# Fitting a two-helix minibinder to Rex

A lone tryptophan sits on a helix at the binding site of Rex, a bacterial redox-sensing transcriptional repressor. The site also takes in strands and loops rich in phenylalanine and isoleucine, and a 72-residue minibinder lays two helices across it.

Target sequence: MKYNYSDIPEITVRRLSVYFHILKCLKDNNVEFISSKQLASLAHTNAVSVRKDFSYFGEFGKKHIGYNVNYLMKSIMKILNISKKNSYIIVGYGNLGTAISFFPGFKDENFFLKGIFDIKEEIIGKEPIEGVKVMHIDELNDFVKENRIKFAILSTPMNVAQVVSEKLAKAGIKGILNMTGRHIRVPEKTLVFDINIVTGLEWLSYFISKKGDKK

Starting binder: STEEEKEINRKIIIILEMLKAELEIVLKQAQDRLADPNNDDETREMLRPIIRFLQKMIAFSQMMIDELKAAN

Folding the sequences together gives this model.
Amino acid sequence: MKYNYSDIPEITVRRLSVYFHILKCLKDNNVEFISSKQLASLAHTNAVSVRKDFSYFGEFGKKHIGYNVNYLMKSIMKILNISKKNSYIIVGYGNLGTAISFFPGFKDENFFLKGIFDIKEEIIGKEPIEGVKVMHIDELNDFVKENRIKFAILSTPMNVAQVVSEKLAKAGIKGILNMTGRHIRVPEKTLVFDINIVTGLEWLSYFISKKGDKK
Amino acid sequence: STEEEKEINRKIIIILEMLKAELEIVLKQAQDRLADPNNDDETREMLRPIIRFLQKMIAFSQMMIDELKAAN
Repeated sequence: MKYNYSDIPEITVRRLSVYFHILKCLKDNNVEFISSKQLASLAHTNAVSVRKDFSYFGEFGKKHIGYNVNYLMKSIMKILNISKKNSYIIVGYGNLGTAISFFPGFKDENFFLKGIFDIKEEIIGKEPIEGVKVMHIDELNDFVKENRIKFAILSTPMNVAQVVSEKLAKAGIKGILNMTGRHIRVPEKTLVFDINIVTGLEWLSYFISKKGDKK
Repeated sequence: STEEEKEINRKIIIILEMLKAELEIVLKQAQDRLADPNNDDETREMLRPIIRFLQKMIAFSQMMIDELKAAN
């Protein structure tokens, strides 16, 4: 990765999304170049902000000509994909799902745990990870579609793995890390990778919980 | 810490090493799949975040192993 997005202000990242949509419209209308003033006007900001935003990624503009629309659009898409694409959910919040949810390094690397799903009423509504509530699996379809989630970790019991995997695929999940220990069948367009150490991971979660016990 | 805590840590290290090894196998599978010239763009774009996720899980597992070994 050429870019260290952690050094880029959040407001700049948000404005890049606005710029992308404007540039896409311009490209669709065969506009080859746009000035920072024109882009700023369309984005409801100012030319100084536009130039500063793009300075984080190198020099894109040419003096007296402006920005190449296609080149800038492609550059922004690369940056935005790095910053947004890695949202994921966990389905099945037993010992293994709980252990995986404690993996905080993803946040700094643009992987964001957005949701946790289970059927156990005693844990639904709890917030084991700050900002992430356990939701009932019936909310999965709407949540995945609303948040455009493409990636899921499947850590349910074996006996429900197939049914849940079908729900994930139907909801629009494109990639599944299957940690259930059971082979699942989903449409070919859905990528599935089997991680076959479920017993070892269950023991890991058990031992982690015991470090907090009165021993 | 107690000797009992050290024994628990040793068991956790073993489990983490097993997890890391399995993740490395799965990472190889995903990387081989990405290298397939017959992939469409949608498949390629989904494989990249999966590969990055696997890499981060491996790195995190190693960090935990190192921390537990240092504590024992």

All structures and binding effects here are computed, not measured. Each trial changes the best design so far and is judged against it.

## E4Y/K56P

Binder Glu4, in helix 1, has no steady partner, while Lys56, in helix 2, rests against target Phe103, Phe106 and Phe111. If the binder carried E4Y/K56P, would binding get stronger?

No, predicted binding stays about the same, and neither change is kept. Tyr4 reaches target Lys214, and Pro56 holds Phe103 and Phe106 but loses Phe111. Proline usually strains a helix, yet seems tolerated here.

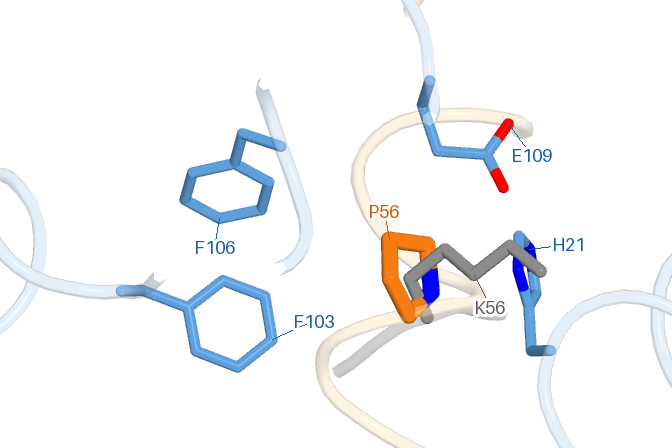
K56P near target Phe103, Phe106 and Glu109, with the old side chain overlaid in gray, the new one in orange and target residues in blue. Here and below, any dashes link polar atoms that lie close in one sampled model; the text goes by what most predictions agree on, which may be fewer bonds.

## E22R/M46P

In helix 1, binder Glu22 lies along target Ile195, Asn196 and Ile197, hydrogen-bonding to the Asn196 backbone. Met46, in helix 2, touches target Lys150, Phe151, Lys174, Gly175 and Leu191. Does E22R/M46P leave binding better or worse?

Far worse, by prediction, and the pair is dropped. The variant cannot be placed reliably on the target. Charge reversal could spoil the hydrogen bond and proline could bend helix 2, but their effects cannot be separated.

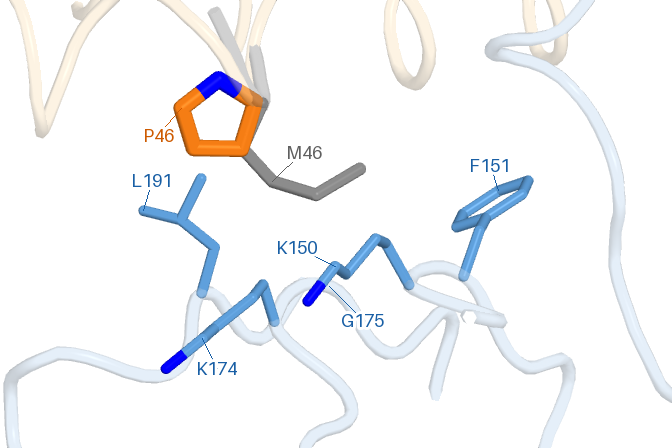
M46P laid onto the earlier pose, among target Lys150, Phe151, Lys174 and Leu191.

## E22K/A30L

Binder Glu22 bonds to the target backbone, and Ala30, two turns along, touches target Phe193. Would ordering E22K/A30L give you a better binder?

No, a much worse one is predicted, so both changes are discarded. No trustworthy pose emerges. Lysine cannot accept a hydrogen bond as glutamate does, and leucine may crowd Phe193; either could be responsible.

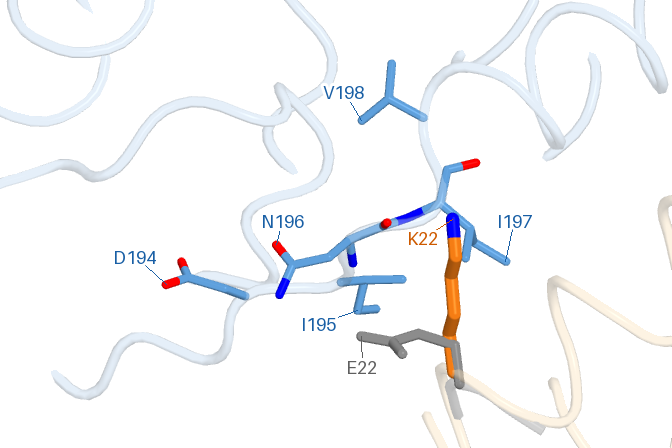
E22K laid onto the earlier pose, beside target Ile195, Asn196 and Ile197.

## E45S/F53Q

In helix 2, binder Glu45 makes no lasting contact, whereas Phe53 nestles among target Phe106, Phe111, Phe151, Ile153 and Leu177. Does binding get worse or better with E45S/F53Q?

Most likely far worse, the prediction says, and the pair is set aside. The pose becomes uncertain. The likelier cause is polar glutamine entering an oily pocket, though that change is not tested alone.

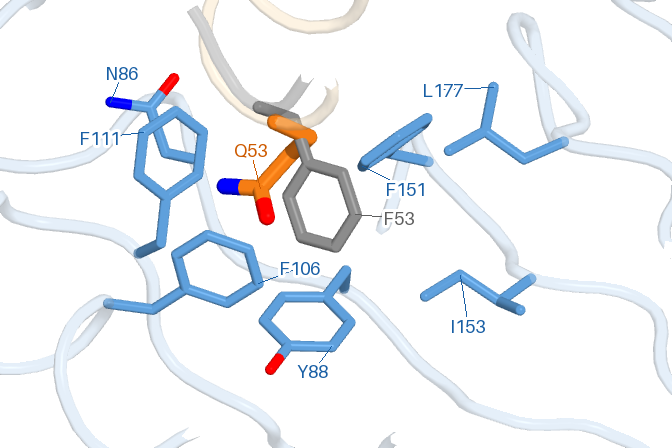
F53Q laid onto the earlier pose, among target Phe106, Phe111, Phe151 and Leu177.

## L47E/F53L

Binder Leu47, in helix 2, covers target strand residues Leu191 and Phe193, near the pocket that holds binder Phe53. Is L47E/F53L a stronger binder?

No, it is predicted to be much weaker and is not kept. Its contacts cannot be read with confidence. Leucine may underfill the pocket, and glutamate may pay a price for bringing charge onto a nonpolar surface.

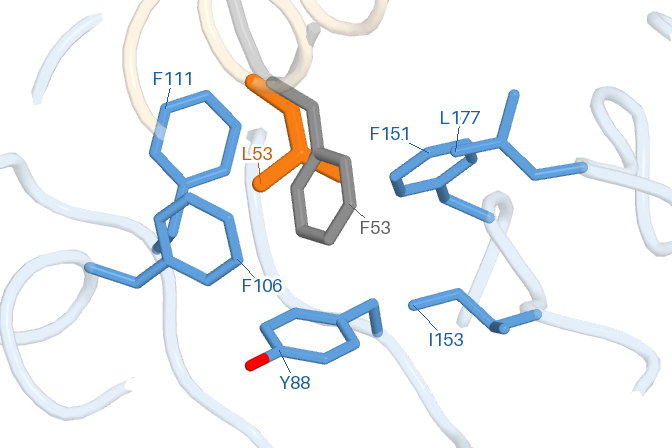
F53L laid onto the earlier pose, among target Tyr88, Phe106, Phe111 and Phe151.

## E24K

Binder Glu24 sits in helix 1 without a steady target contact. Would E24K strengthen binding?

Yes, predicted binding gets stronger, and this becomes the best design so far. Lys24 has no steady partner either, so the contacts do not explain the gain.

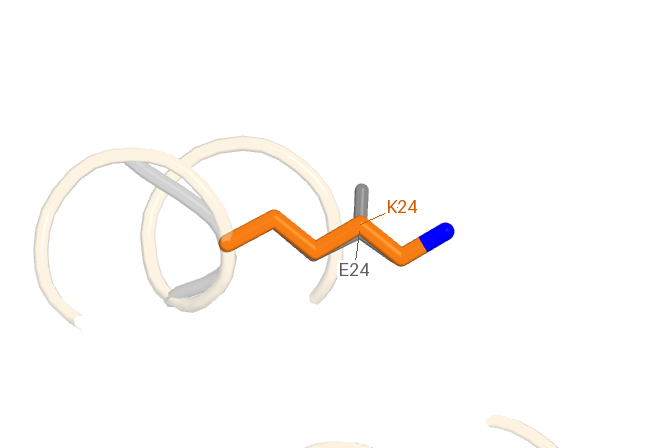
E24K with the old binder overlaid on the new pose, and no target residue near enough to draw.

## N9D/E42Y

Binder Asn9, in helix 1, hydrogen-bonds to target Lys211, and Glu42, in helix 2, forms a salt bridge with target Lys174. Is binding better or worse after N9D/E42Y?

Neither; computed binding looks about equal, and the pair is left behind. Both polar links disappear, although Tyr42 still leans on Lys174 and binder Met64 now meets Lys211. The links appear dispensable, or else new packing offsets their loss.

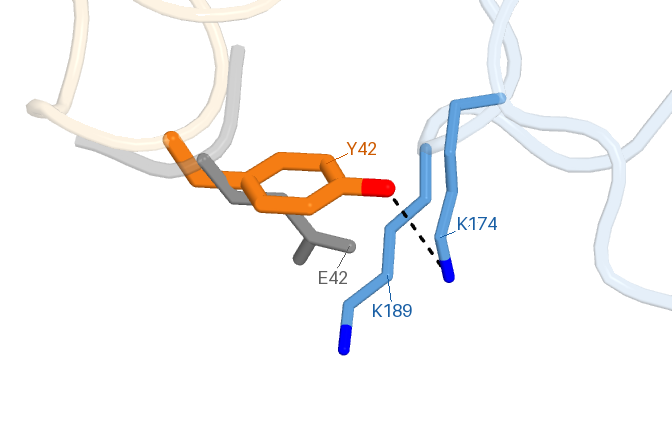
E42Y beside target Lys174 and Lys189.

## P49L/R52V

In helix 2, binder Pro49 only grazes target Asn86 and Phe111, while Arg52 lies against Phe111. Would you get a better binder by ordering P49L/R52V?

Yes, a far better one is predicted, and both changes carry forward. Leu49 contacts target Asn86, Phe111 and Phe151, and Val52 keeps Phe111, though binder Glu42 loses its salt bridge. Leucine plausibly fills hydrophobic space and steadies the helix, but this trial tests only the pair.

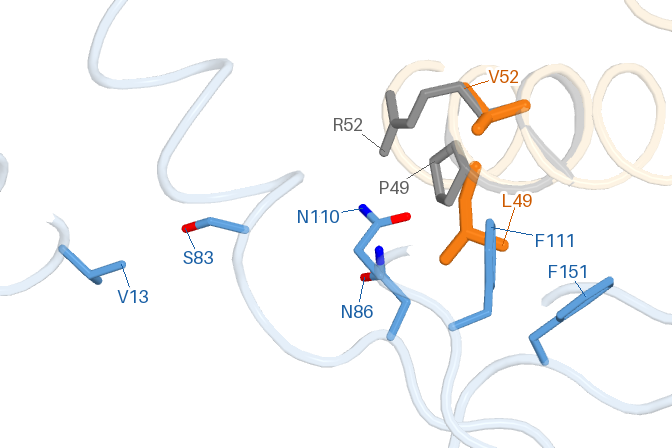
P49L/R52V near target Asn86, Phe111 and Phe151.

## S1V/E5R

Binder Ser1, at the chain's tip, and Glu5, early in helix 1, have no regular target partners. Does S1V/E5R bind more strongly?

No, it is expected to bind about as well and is not adopted. Neither new side chain engages the target, probably because both lie outside the interface.

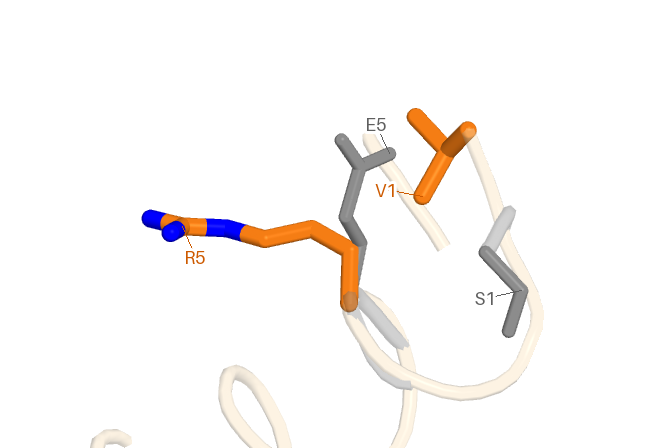
S1V/E5R with the old binder overlaid, and no target residue within drawing range.

## M46I

Binder Met46 now reaches target Lys150, Lys174, Gly175 and Leu191. If the binder carried M46I, would it hold on more tightly?

No, predicted binding weakens instead, so methionine stays. Ile46 loses Gly175, and binder Leu54 and Met57 lose target Leu177 and Phe106, respectively. A shorter, branched side chain may fit this spot less well than flexible methionine.

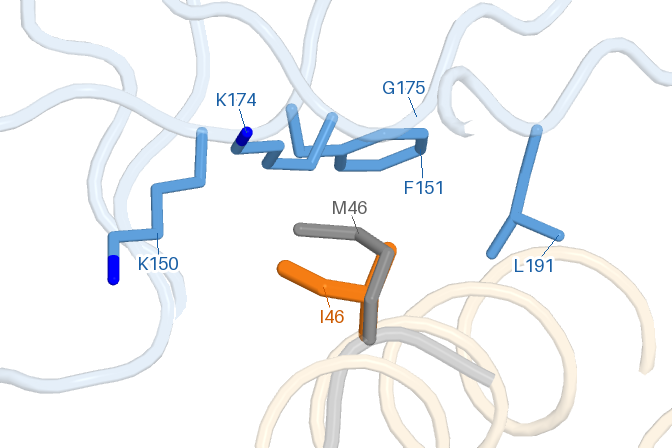
M46I among target Lys150, Lys174, Gly175 and Leu191.

## N9E/E22P

Binder Asn9 bonds to target Lys211, and Glu22 to the backbone of target Asn196. With N9E/E22P, does the binder hold the target better or worse than the best design so far?

Worse, as modelled, and the pair is dropped. Glu9 has no stable contact, and Pro22 merely brushes Asn196. Since the Lys211 bond was lost without evident cost in N9D/E42Y, suspicion falls mainly on position 22.

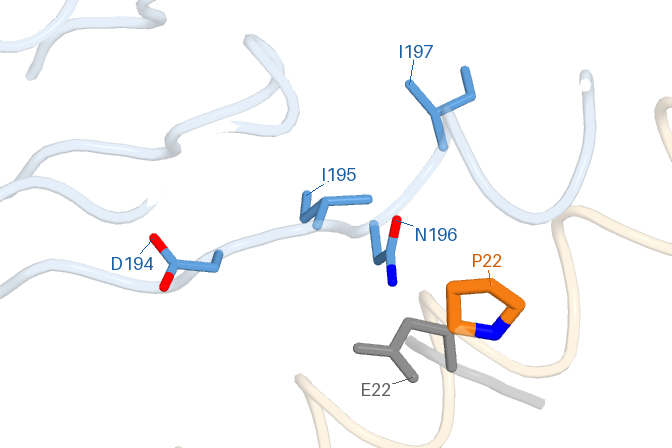
E22P beside target Asp194, Ile195, Asn196 and Ile197.

## L49S/L54M

In helix 2, binder Leu49 touches target Asn86, Phe111 and Phe151, and Leu54 touches target Leu177. Would ordering L49S/L54M improve on what you have?

No, the predicted binder is worse, and both leucines remain. Ser49 hydrogen-bonds to target Asn81 and keeps Phe111, but gives up Asn86 and Phe151. Met54 adds target Ile195 as binder Glu22 and Val26 lose it. The new contacts may not repay the lost packing.

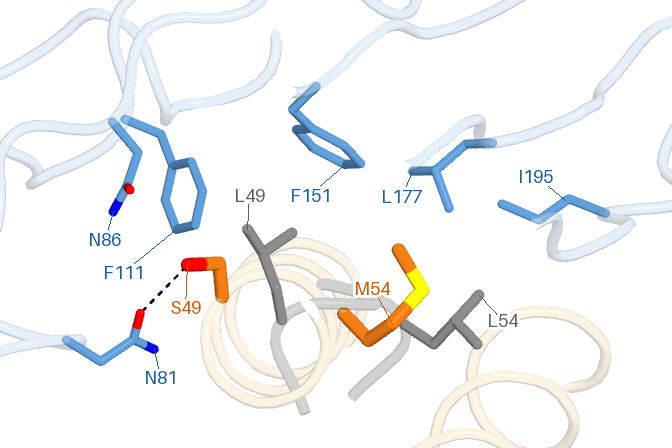
L49S/L54M near target Asn81, Phe111, Leu177 and Ile195.

## I15A/V52R

Binder Ile15, in helix 1, presses against target Gly200, Trp203, Leu204 and Phe207, while Val52 touches target Phe111. Which way does binding go with I15A/V52R?

Most likely better, according to the prediction, and this is now the best design so far. Ala15 keeps only Gly200, but the pose shifts: binder Ile8 and Lys11 reach Trp203, and binder Met64 reaches Phe207. The restored Arg52 retains Phe111 and hydrogen-bonds to target Asn86, which binder Leu49 releases. The smaller alanine may let helix 1 resettle, though either change could supply the gain.

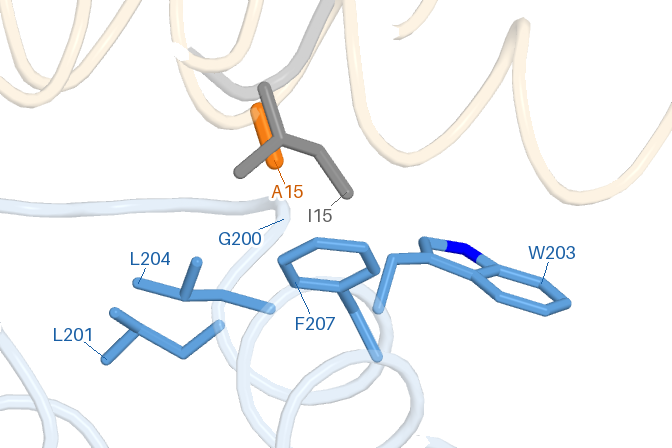
I15A facing target Gly200, Trp203, Leu204 and Phe207.

## E22P

In the shifted pose, binder Glu22 still touches target Ile195 and Asn196 and keeps its backbone hydrogen bond. Is E22P a stronger binder?

No, it is computed to be weaker, so glutamate stays. Pro22 touches target Asn196 and Ile197 without the bond, and binder Ile8 and Lys11 move from target Trp203 to Phe207. This isolates position 22, although the cost could come from the missing bond, helix strain or both.

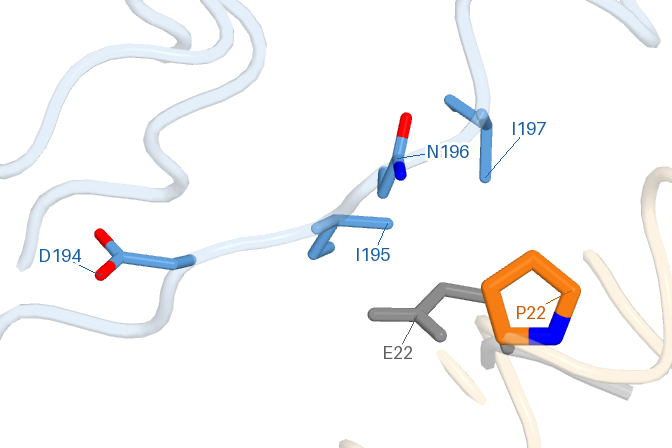
E22P against target Ile195, Asn196 and Ile197.

## L47N

Binder Leu47 lies over target Leu191 and Phe193. Would binding get stronger with L47N?

No, modelled binding stays about the same, and leucine is retained. Asn47 keeps only Leu191, which binder Arg33 now also touches. The position apparently tolerates a neutral polar residue, suggesting that L47E/F53L suffered from the charge, the loss of Phe53 or both.

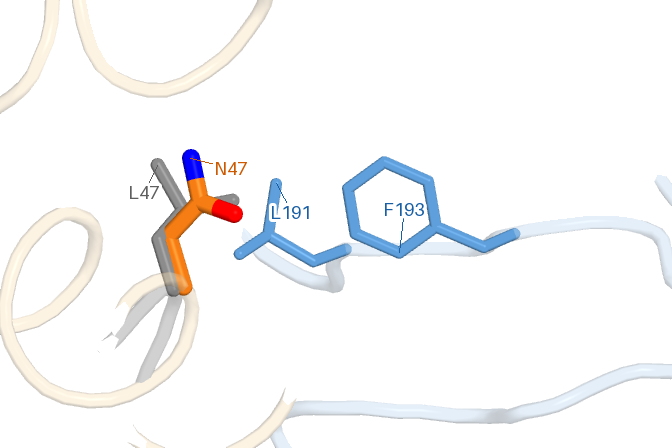
L47N beside target Leu191 and Phe193.

## I8L

Binder Ile8, in helix 1, rests on target Trp203 and Tyr206. Does I8L leave binding better or worse?

Neither; the predictions are about equal, and isoleucine stays. Leu8 meets the same rings, so these similar hydrophobic side chains seem interchangeable here.

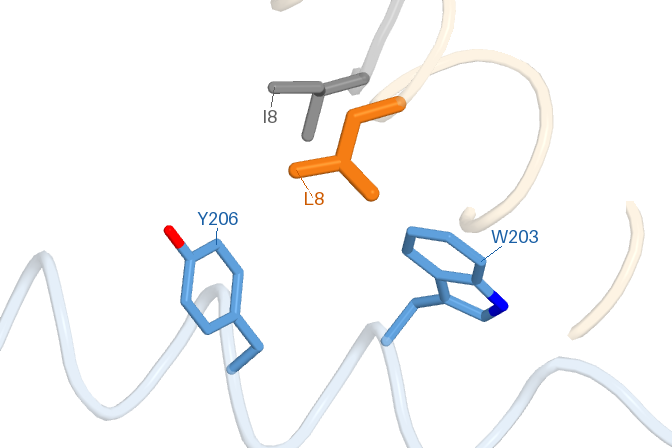
I8L against target Trp203 and Tyr206.

## L49W/R52F

Binder Leu49 contacts target Phe111 and Phe151, while Arg52 touches Phe111 and bonds to target Asn86. Would ordering L49W/R52F give you a better binder?

No, a worse one is expected, and the pair is not kept. Trp49 adds target Asn86 and Tyr88, while Phe52 keeps Phe111 but forfeits the hydrogen bond. Crowding or the lost bond may outweigh the wider contact.

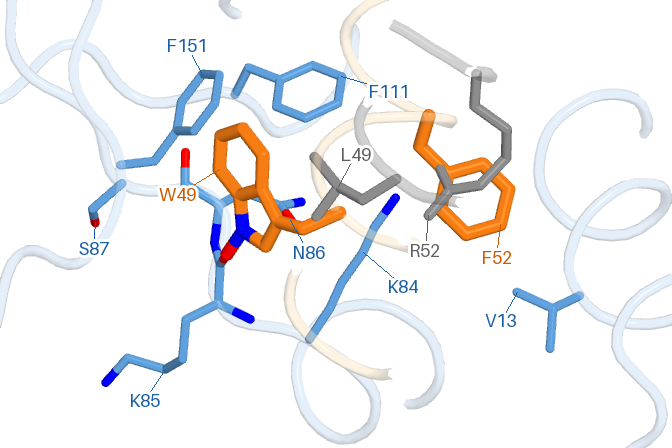
L49W/R52F near target Asn86, Phe111 and Phe151.

## The design with I15A/E24K/P49L

The best design overall carries I15A/E24K/P49L, with position 52 back at its original arginine. It is predicted to bind far better than the start, with a confidently modelled interface.

Final sequence: STEEEKEINRKIIIALEMLKAELKIVLKQAQDRLADPNNDDETREMLRLIIRFLQKMIAFSQMMIDELKAAN

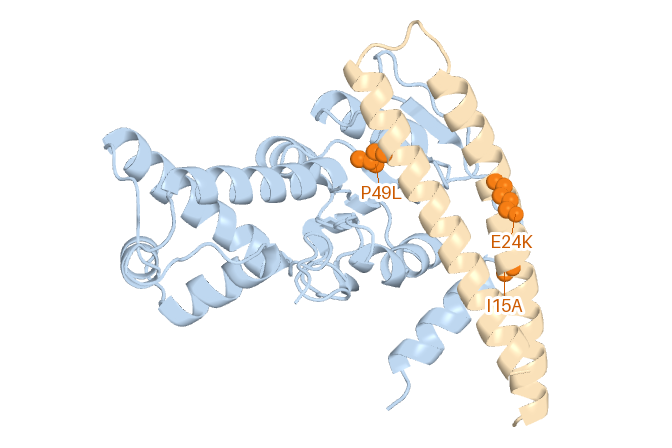
The whole final complex, with the target pale blue, the binder pale orange and the I15A/E24K/P49L side chains as orange spheres.

## What Rex wants from a binder

On binder helix 2, the predictions favor aromatic Phe53 in the pocket lined by target Phe106, Phe111 and Phe151, with flexible Met46 near target Gly175. Beside them, they favor medium-sized, hydrophobic Leu49 and an Arg52 that can bond to target Asn86. Of these positions, only 46 is tested alone.

On helix 1, they favor Glu22 bonding to the target Asn196 backbone, and Lys24 for reasons the contacts leave open. Small Ala15, tested only alongside the return of Arg52, accompanies a pose in which binder Ile8, Lys11 and Ile12 all meet target Trp203.

The predictions argue against proline at binder position 22 and isoleucine at 46. Paired changes also warn against a positive charge at 22, proline at 46, serine or tryptophan at 49, and glutamine or leucine at 53. The changes tried near the binder's N-terminus offer no predicted gain.